# Tuning a minibinder against a Knr4/Smi1-like protein

The target is a Knr4/Smi1-like domain-containing protein from Haliscomenobacter, possibly just one domain of it. Its binding site is built largely from loops and strands, mixing hydrophobic and charged side chains.

Target sequence: MNANLFVIHESSSRSEDVIQKLESVLTFKLPKDYVEFIIEFDKFNFLTLLIDPIPKVQSLDLYFSERMVIEEIFNLDTIEKIYFEEKFLDLQLIKKTGVLPIGTFLGSRDMIGLGFAEGNYDQIIFLDADQYPMSNEELEEFPNFGLNLEISFNEFISRAKEPDSLE

Starting design, a helical minibinder of 77 residues: ETLFARRLRANPGNPGLYIEFTTFLKGREEKLKALKKSDKDKKEKEKQRKKLKKDLHDVAERLFVQARRIDRAQRAQ

The predicted pose of the binder on its target:
């Protein structure tokens, strides 16, 4: 993992409480590598990620086939705000989907999700914002939402690089 | 406000990039709304939506690269 892409401010015991609360609502354990990442980089400052091409995506006609420009991976404060304070994303609905949104693209409102159920555990999933269900009714309408990128969280984050390395 | 926009606003060496990025975000929302409201058929809308996302993604990468180059130059001083 390229630690130069993240700014570590400080870590706190609250980190484990937020994760435990999230896992309790989902009734699943989150992938170990993801949990270790967000605890280690609890309060990372501004670091947009440029992700190297993912093999499975290169054969597809997608706008991010050559690279992914990620605006953020949600830190613990953002997770608490989105899921528990403002409840902008509904954890009960997310529990049914087996996919936890963990970050956003810079150029769109699309998201990156992390599989936490048996069938998609630790897999990175592309979430098209225009086809993402925000209610049980929409889930019935879009039952096949998301595109599994067939890589683990650790593989995904290991592809992050500084833009100057492209020069 | 996104984390990227907050960083740009806090960087006194690049006020123009902050304005460009916030203008980009506003334009993105307007273009997406206009496409949803168009009376084009479903296949043409999807083709245009994919192209719009590709164009926006390319602009986002350019803005990200510019921000990182400026940040590095300031740290080297």
């Amino acid at each position: 993992m390229n630690a130069n892409l993240f700014v570590i401010h400080e870590s706190s015991s609250r980190s484990e409480d937020v994760i435990q609360k999230l896992e309790s609502v989902l009734t699943f354990k989150l992938p170990k590598d993801y949990v270790e990442f967000i605890i280690e980089f609890d309060k990372f400052n501004f670091l947009t990620l440029l992700i190297d091409p993912i093999p499975k995506v290169q054969s597809l006609d997608l706008y991010f086939s050559e690279r992914m420009v990620i605006e953020e991976i949600f830190n613990l404060d953002t997770i608490e705000k989105i899921y528990f304070e403002e409840k902008f994303l509904d954890l009960q609905l997310i529990k049914k989907t087996g996919v936890l949104p963990i970050g956003t693209f810079l150029g769109s409102r699309d998201m990156i999700g992390l599989g936490f159920a048996e069938g998609n555990y630790d897999q990175i999933i592309f979430l098209d914002a225009d086809q993402y269900p925000m209610s049980n009714e929409e889930l019935e309408e879009f039952p096949n939402f998301g595109l599994n990128l067939e890589i683990s969280f650790n593989e995904f984050i290991s592809r992050a690089k500084e833009p100057d390395s492209l020069e | 406000e996104t984390l990227f926009a907050r960083r740009l606003r806090a960087n006194p060496g690049n006020p123009g990039l902050y304005i460009e990025f916030t203008t980009f975000l506003k334009g993105r929302e307007e273009k997406l709304k206009a496409l949803k409201k168009s009376d084009k058929d479903k296949k043409e809308k999807e083709k245009q939506r994919k192209k719009l996302k590709k164009d926006l993604h390319d602009v986002a990468e350019r803005l990200f690269v510019q921000a990182r180059r400026i940040d590095r130059a300031q740290r080297a001083q």

All structures here, and all gains and losses in binding, are computed rather than measured. Each step makes substitutions in the parent, the best design so far, and is compared with it.

## Step 1: K53Q+K54E

Problem: What does K53Q+K54E do to binding?

Solution: It greatly weakens predicted binding. In the parent's third helix, both lysines rest on target Y63, and K53 forms salt bridges with target D110 and D128. Neutral glutamine cannot replace those, which may outweigh any relief from reversing K54's charge beside target R67. The variant has no reliable pose, so its contacts are unknown.

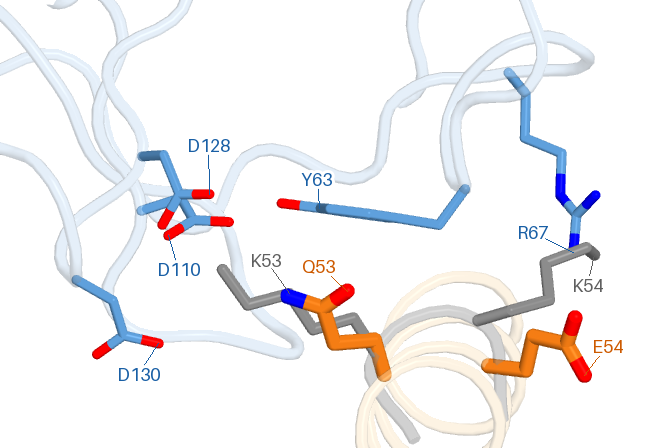
K53Q+K54E overlaid on the parent's pose near target Y63, R67, D110 and D128, with old side chains gray, new ones orange and target residues blue. Throughout, dashed lines are the polar contacts of just the one model drawn; the discussion ignores those that don't recur across predictions.

## Step 2: E29H+K54W

Problem: Is binding preserved in the E29H+K54W variant?

Solution: No, predicted binding falls sharply, and the pose is uncertain. Histidine probably forfeits the salt bridge from E29, in helix 2, to target R109, while tryptophan may crowd target Y63.

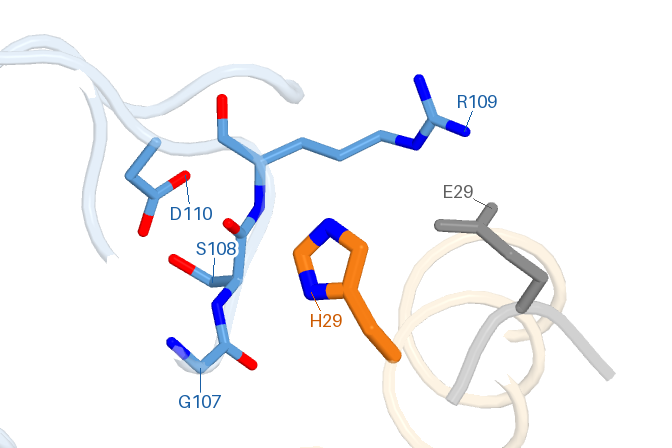
E29H overlaid on the parent's pose near target S108 and R109.

## Step 3: R49Y+E61M

Problem: Is binding impaired by R49Y+E61M?

Solution: Yes, severely, the prediction says. In the parent's helix 3, R49 pairs with target D128 and D130, and E61 with target R67. No dependable pose emerges, but neither replacement has the charge to keep those bridges.

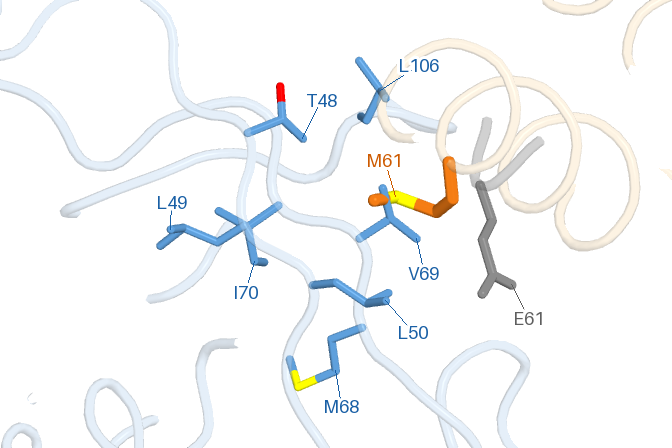
E61M overlaid on the parent's pose near target L50, V69 and L106.

## Step 4: K53R+F64T

Problem: Would K53R+F64T disrupt binding?

Solution: Yes, modelled binding is badly disrupted, with no clear placement. The parent's F64, in helix 3, sits against target T48, L50 and P163, a patch that small threonine likely underfills. Arginine keeps position 53 positive but changes its shape.

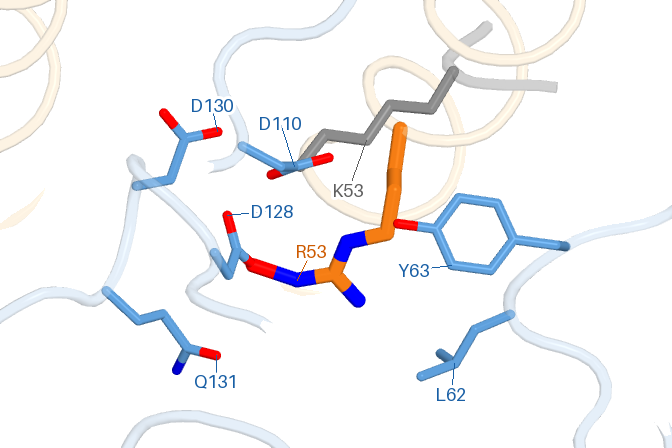
K53R near target Y63, D110, D128 and D130.

## Step 5: R49M+E61F

Problem: What does R49M+E61F do to binding?

Solution: It weakens predicted binding drastically and leaves the pose unresolved. As in step 3, the binder loses the charges facing target D128, D130 and R67. Hydrophobic bulk appears to be a poor substitute at one or both positions.

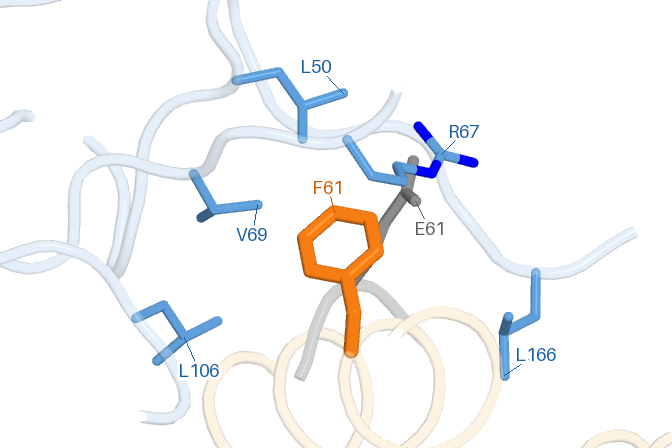
E61F near target R67, V69 and L106.

## Step 6: E29Q+F64N

Problem: Is binding preserved in the E29Q+F64N variant?

Solution: No, it is predicted to drop. Glutamine removes the charge that pairs with target R109, and asparagine offers a small polar group to the patch around target L50. Either could matter, and the pose is too doubtful to say which.

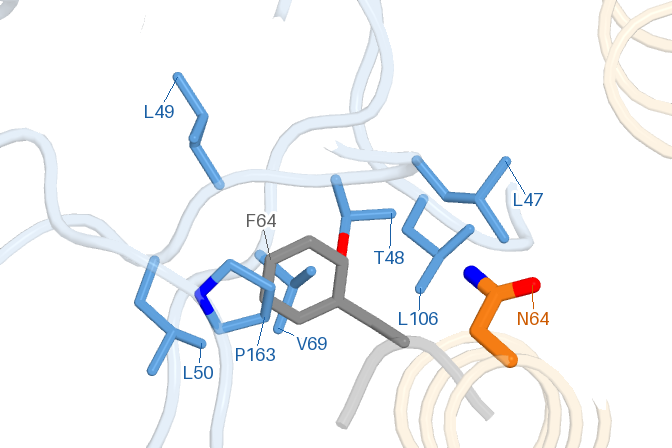
F64N near target T48, L50 and P163.

## Step 7: H57L+F64I

Problem: Is binding impaired by H57L+F64I?

Solution: Yes, computed binding is impaired, and no trustworthy pose results. The parent's H57, in helix 3, nestles against target Y63 and hydrogen-bonds to the backbone of target R67 and V69. Leucine's side chain cannot make such bonds, and isoleucine lacks the broad ring of binder F64.

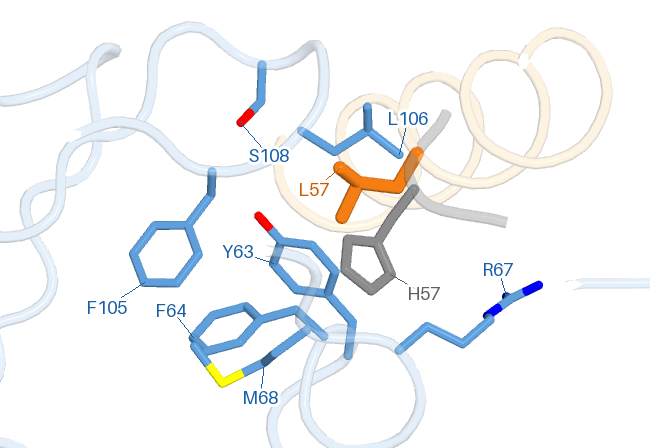
H57L near target Y63, R67 and L106.

## Step 8: A60D+R72F

Problem: Would A60D+R72F disrupt binding?

Solution: Yes, a large loss is predicted, without a settled pose. In helix 3, A60 lies against target L106, where aspartate would risk burying a charge. Further along, phenylalanine cannot keep R72's salt bridge to target E162.

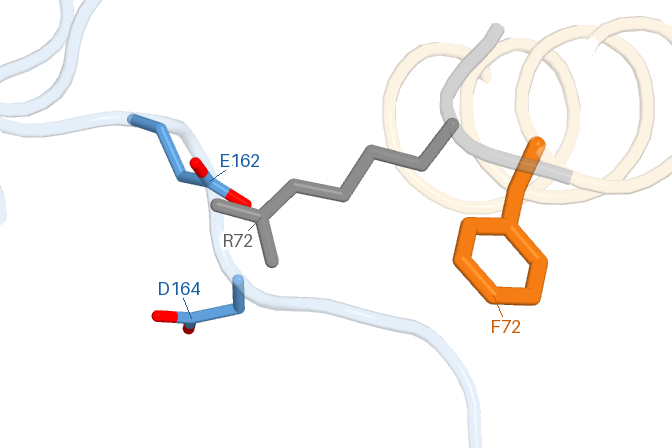
R72F near target E162 and D164.

## Step 9: K53R+R72N

Problem: What does K53R+R72N do to binding?

Solution: It sharply weakens modelled binding, and the placement is unreliable. Asparagine lacks the charge to pair with target E162. Arginine at 53 may fit poorly among target Y63, D110 and D128: it appears in step 4's large loss too, though never alone.

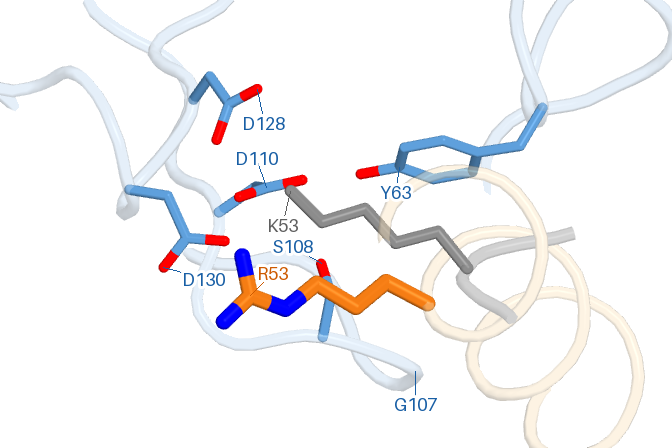
K53R overlaid on the parent's pose near target Y63, D110 and D128.

## Step 10: R49L+R69E

Problem: Is binding preserved in the R49L+R69E variant?

Solution: No, predicted binding is far lower, with no convincing pose. Leucine gives up R49's bridges to target D128 and D130. Binder R69, in helix 3, only grazes target E167, but glutamate there could repel it.

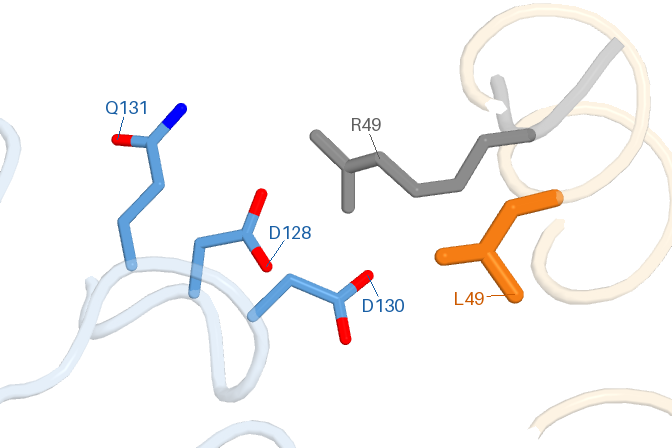
R49L near target D128, D130 and Q131.

## Step 11: A60I+R69S

Problem: Is binding impaired by A60I+R69S?

Solution: Yes, heavily, by prediction, and the pose is again uncertain. R69 has little contact to lose, so suspicion falls on isoleucine crowding target L106. Together with step 8, this suggests that position 60 has little spare room.

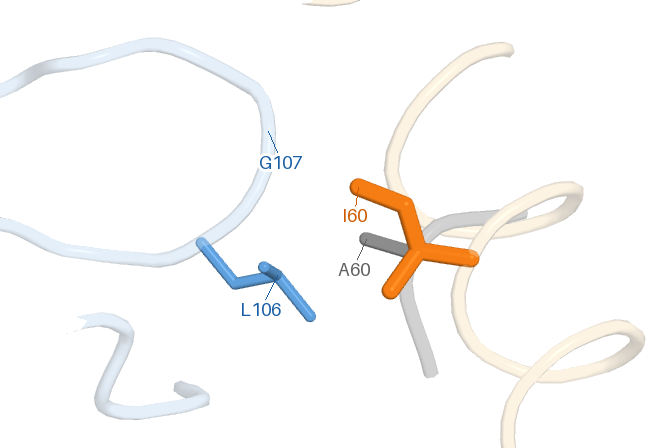
A60I near target L106 and G107.

## Step 12: L25Q+K50I

Problem: Would L25Q+K50I disrupt binding?

Solution: No, it enhances predicted binding. Neither original residue touches the target consistently. Now I50, in helix 3, lies against target L62 and Y63, plausible partners for a hydrophobic side chain, while Q25, in helix 2, brushes target G107.

The pose also shifts. Binder R7 and E46 gain hydrogen bonds to target T48 and Q131, respectively. Binder T2 lets go of target E71, and binder L3 moves from target E72 to E71. Neither substitution can claim the gain alone, and the pair becomes the parent.

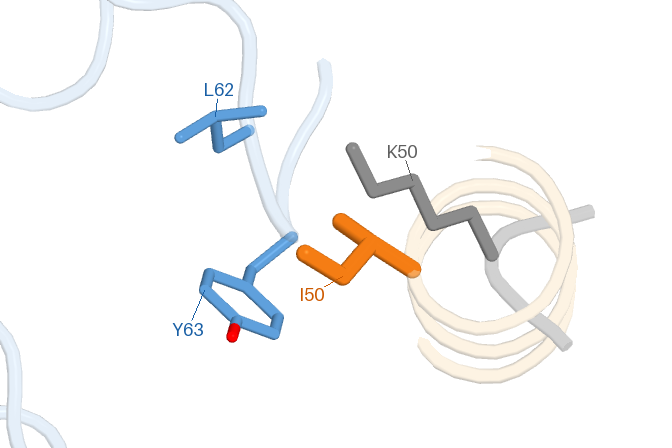
K50I near target L62 and Y63.

## Step 13: P15K+D39N

Problem: What does P15K+D39N do to binding?

Solution: It greatly strengthens predicted binding. Position 15, in helix 2, and position 39, in a loop, make no lasting target contact before or after. Elsewhere, binder T2, L3 and R7 settle against target S108, E72 and E71, respectively, while I50 loses its new contacts and K54 leaves target F64.

The contacts do not explain so large a gain. The substitutions might act through the fold, or by making the binder more positive toward an acidic target. Both are carried into the new parent.

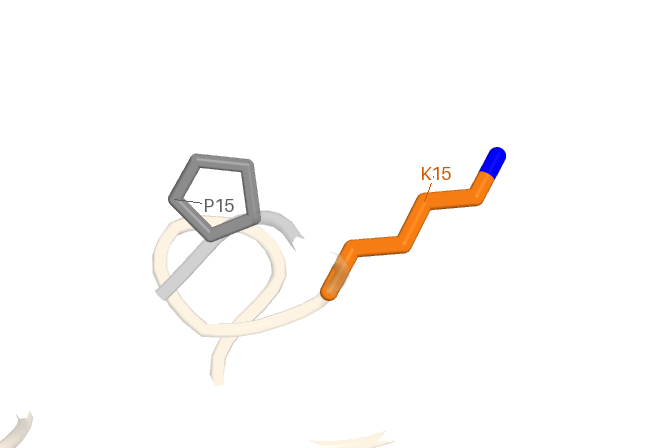
P15K, with the old binder overlaid on the new pose and no target residue close enough to draw.

## Step 14: T2L+R49F

Problem: Is binding preserved in the T2L+R49F variant?

Solution: No, modelled binding is reduced. In the N-terminal loop, L2 keeps T2's contact with target S108 and adds R109. But F49 loses arginine's bridges to target D128 and D130 and its contact with Q131, the likelier cost. Elsewhere, binder R72 gains a bridge to target D164, and binder R7 stops packing against target E71.

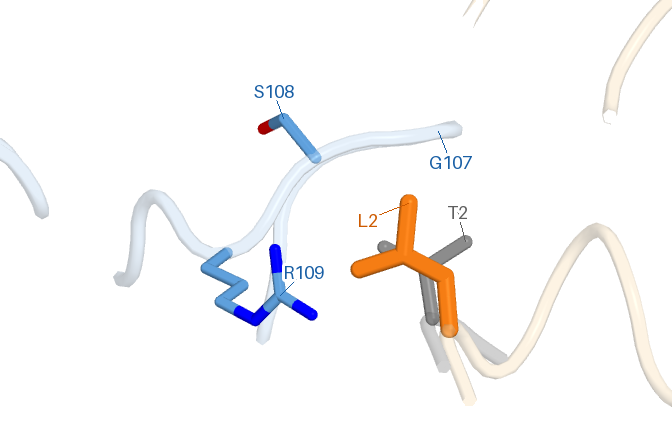
T2L near target G107, S108 and R109.

## Step 15: K54E+R72M

Problem: Is binding impaired by K54E+R72M?

Solution: Yes, it is predicted to weaken. E54 still leans on target Y63, and binder H57 gains contact with target F105. M72, however, loses the bridge that this parent's R72 makes to target E167. Both substitutions remove positive charge, which probably suits this acidic surface poorly.

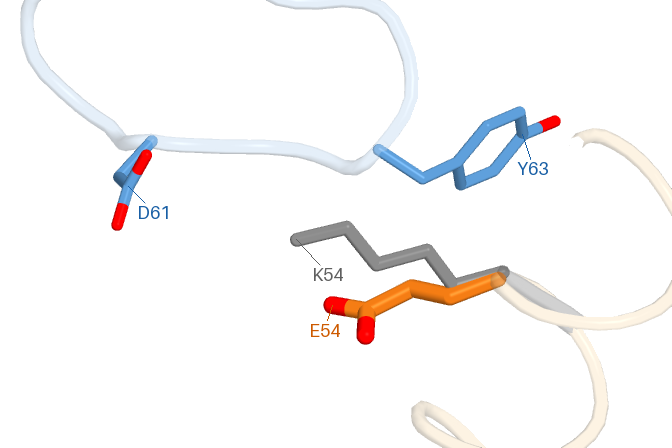
K54E near target D61 and Y63.

## Step 16: K54L+R68V

Problem: Would K54L+R68V disrupt binding?

Solution: Yes, computed binding declines. L54 stays on target Y63, but in helix 3, V68 trades arginine's bridges to target D164 and E167 for contact with L166, likely a poor exchange. Binder I50 and H57 gain contacts with target Y63 and D110, while binder R7, F64 and V65 lose packing against target E71, L166 and E167, respectively.

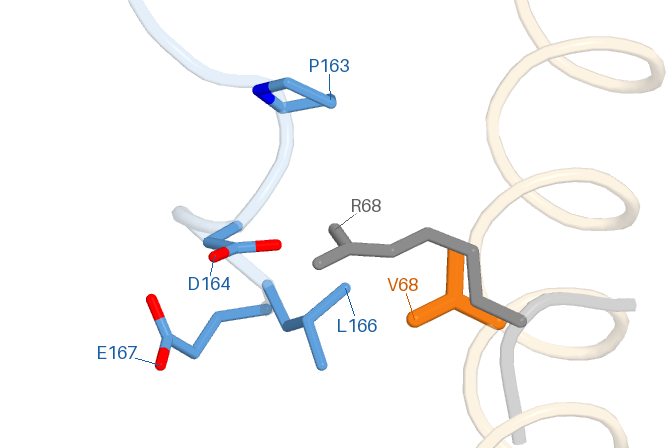
R68V near target D164, L166 and E167.

## What this target wants

The best design comes from step 13 and carries P15K+L25Q+D39N+K50I. It is predicted to bind far better than the start, with a confidently modelled interface.

Final sequence: ETLFARRLRANPGNKGLYIEFTTFQKGREEKLKALKKSNKDKKEKEKQRIKLKKDLHDVAERLFVQARRIDRAQRAQ

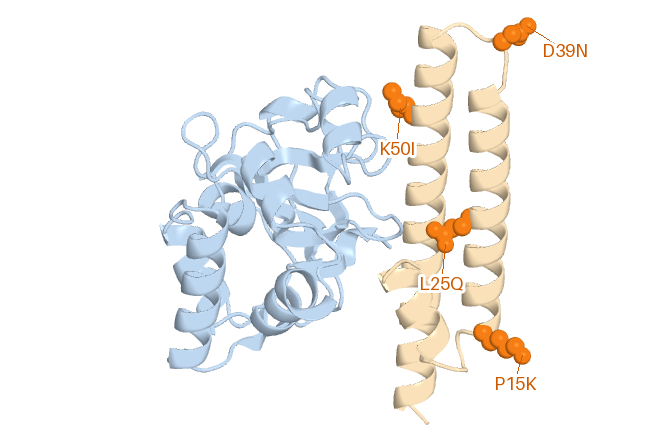
The final complex, with the target pale blue, the binder pale orange and side chains that differ from the start as orange spheres.

Helix 3 carries most of the interface, and the predictions favor matching charges along it. Binder R49 and K53 serve the target's acidic cluster of D110, D128 and D130, and binder R68 and R72 serve target D164 and E167. Binder E61 pairs with target R67. Outside this helix, binder R7 and R28 add bridges to target E71 and D130.

In the middle, the predictions favor a small A60 against target L106, and a hydrogen-bonding H57 beside target Y63 and S108. They also favor an aromatic F64 spanning target L47, T48, L106, P163 and L166.

Because substitutions always come in pairs, each position's role is an inference. Still, the predictions argue against neutralizing the salt bridges, enlarging binder A60 or shrinking binder F64. The gains come instead from positions that start with no consistent target contact.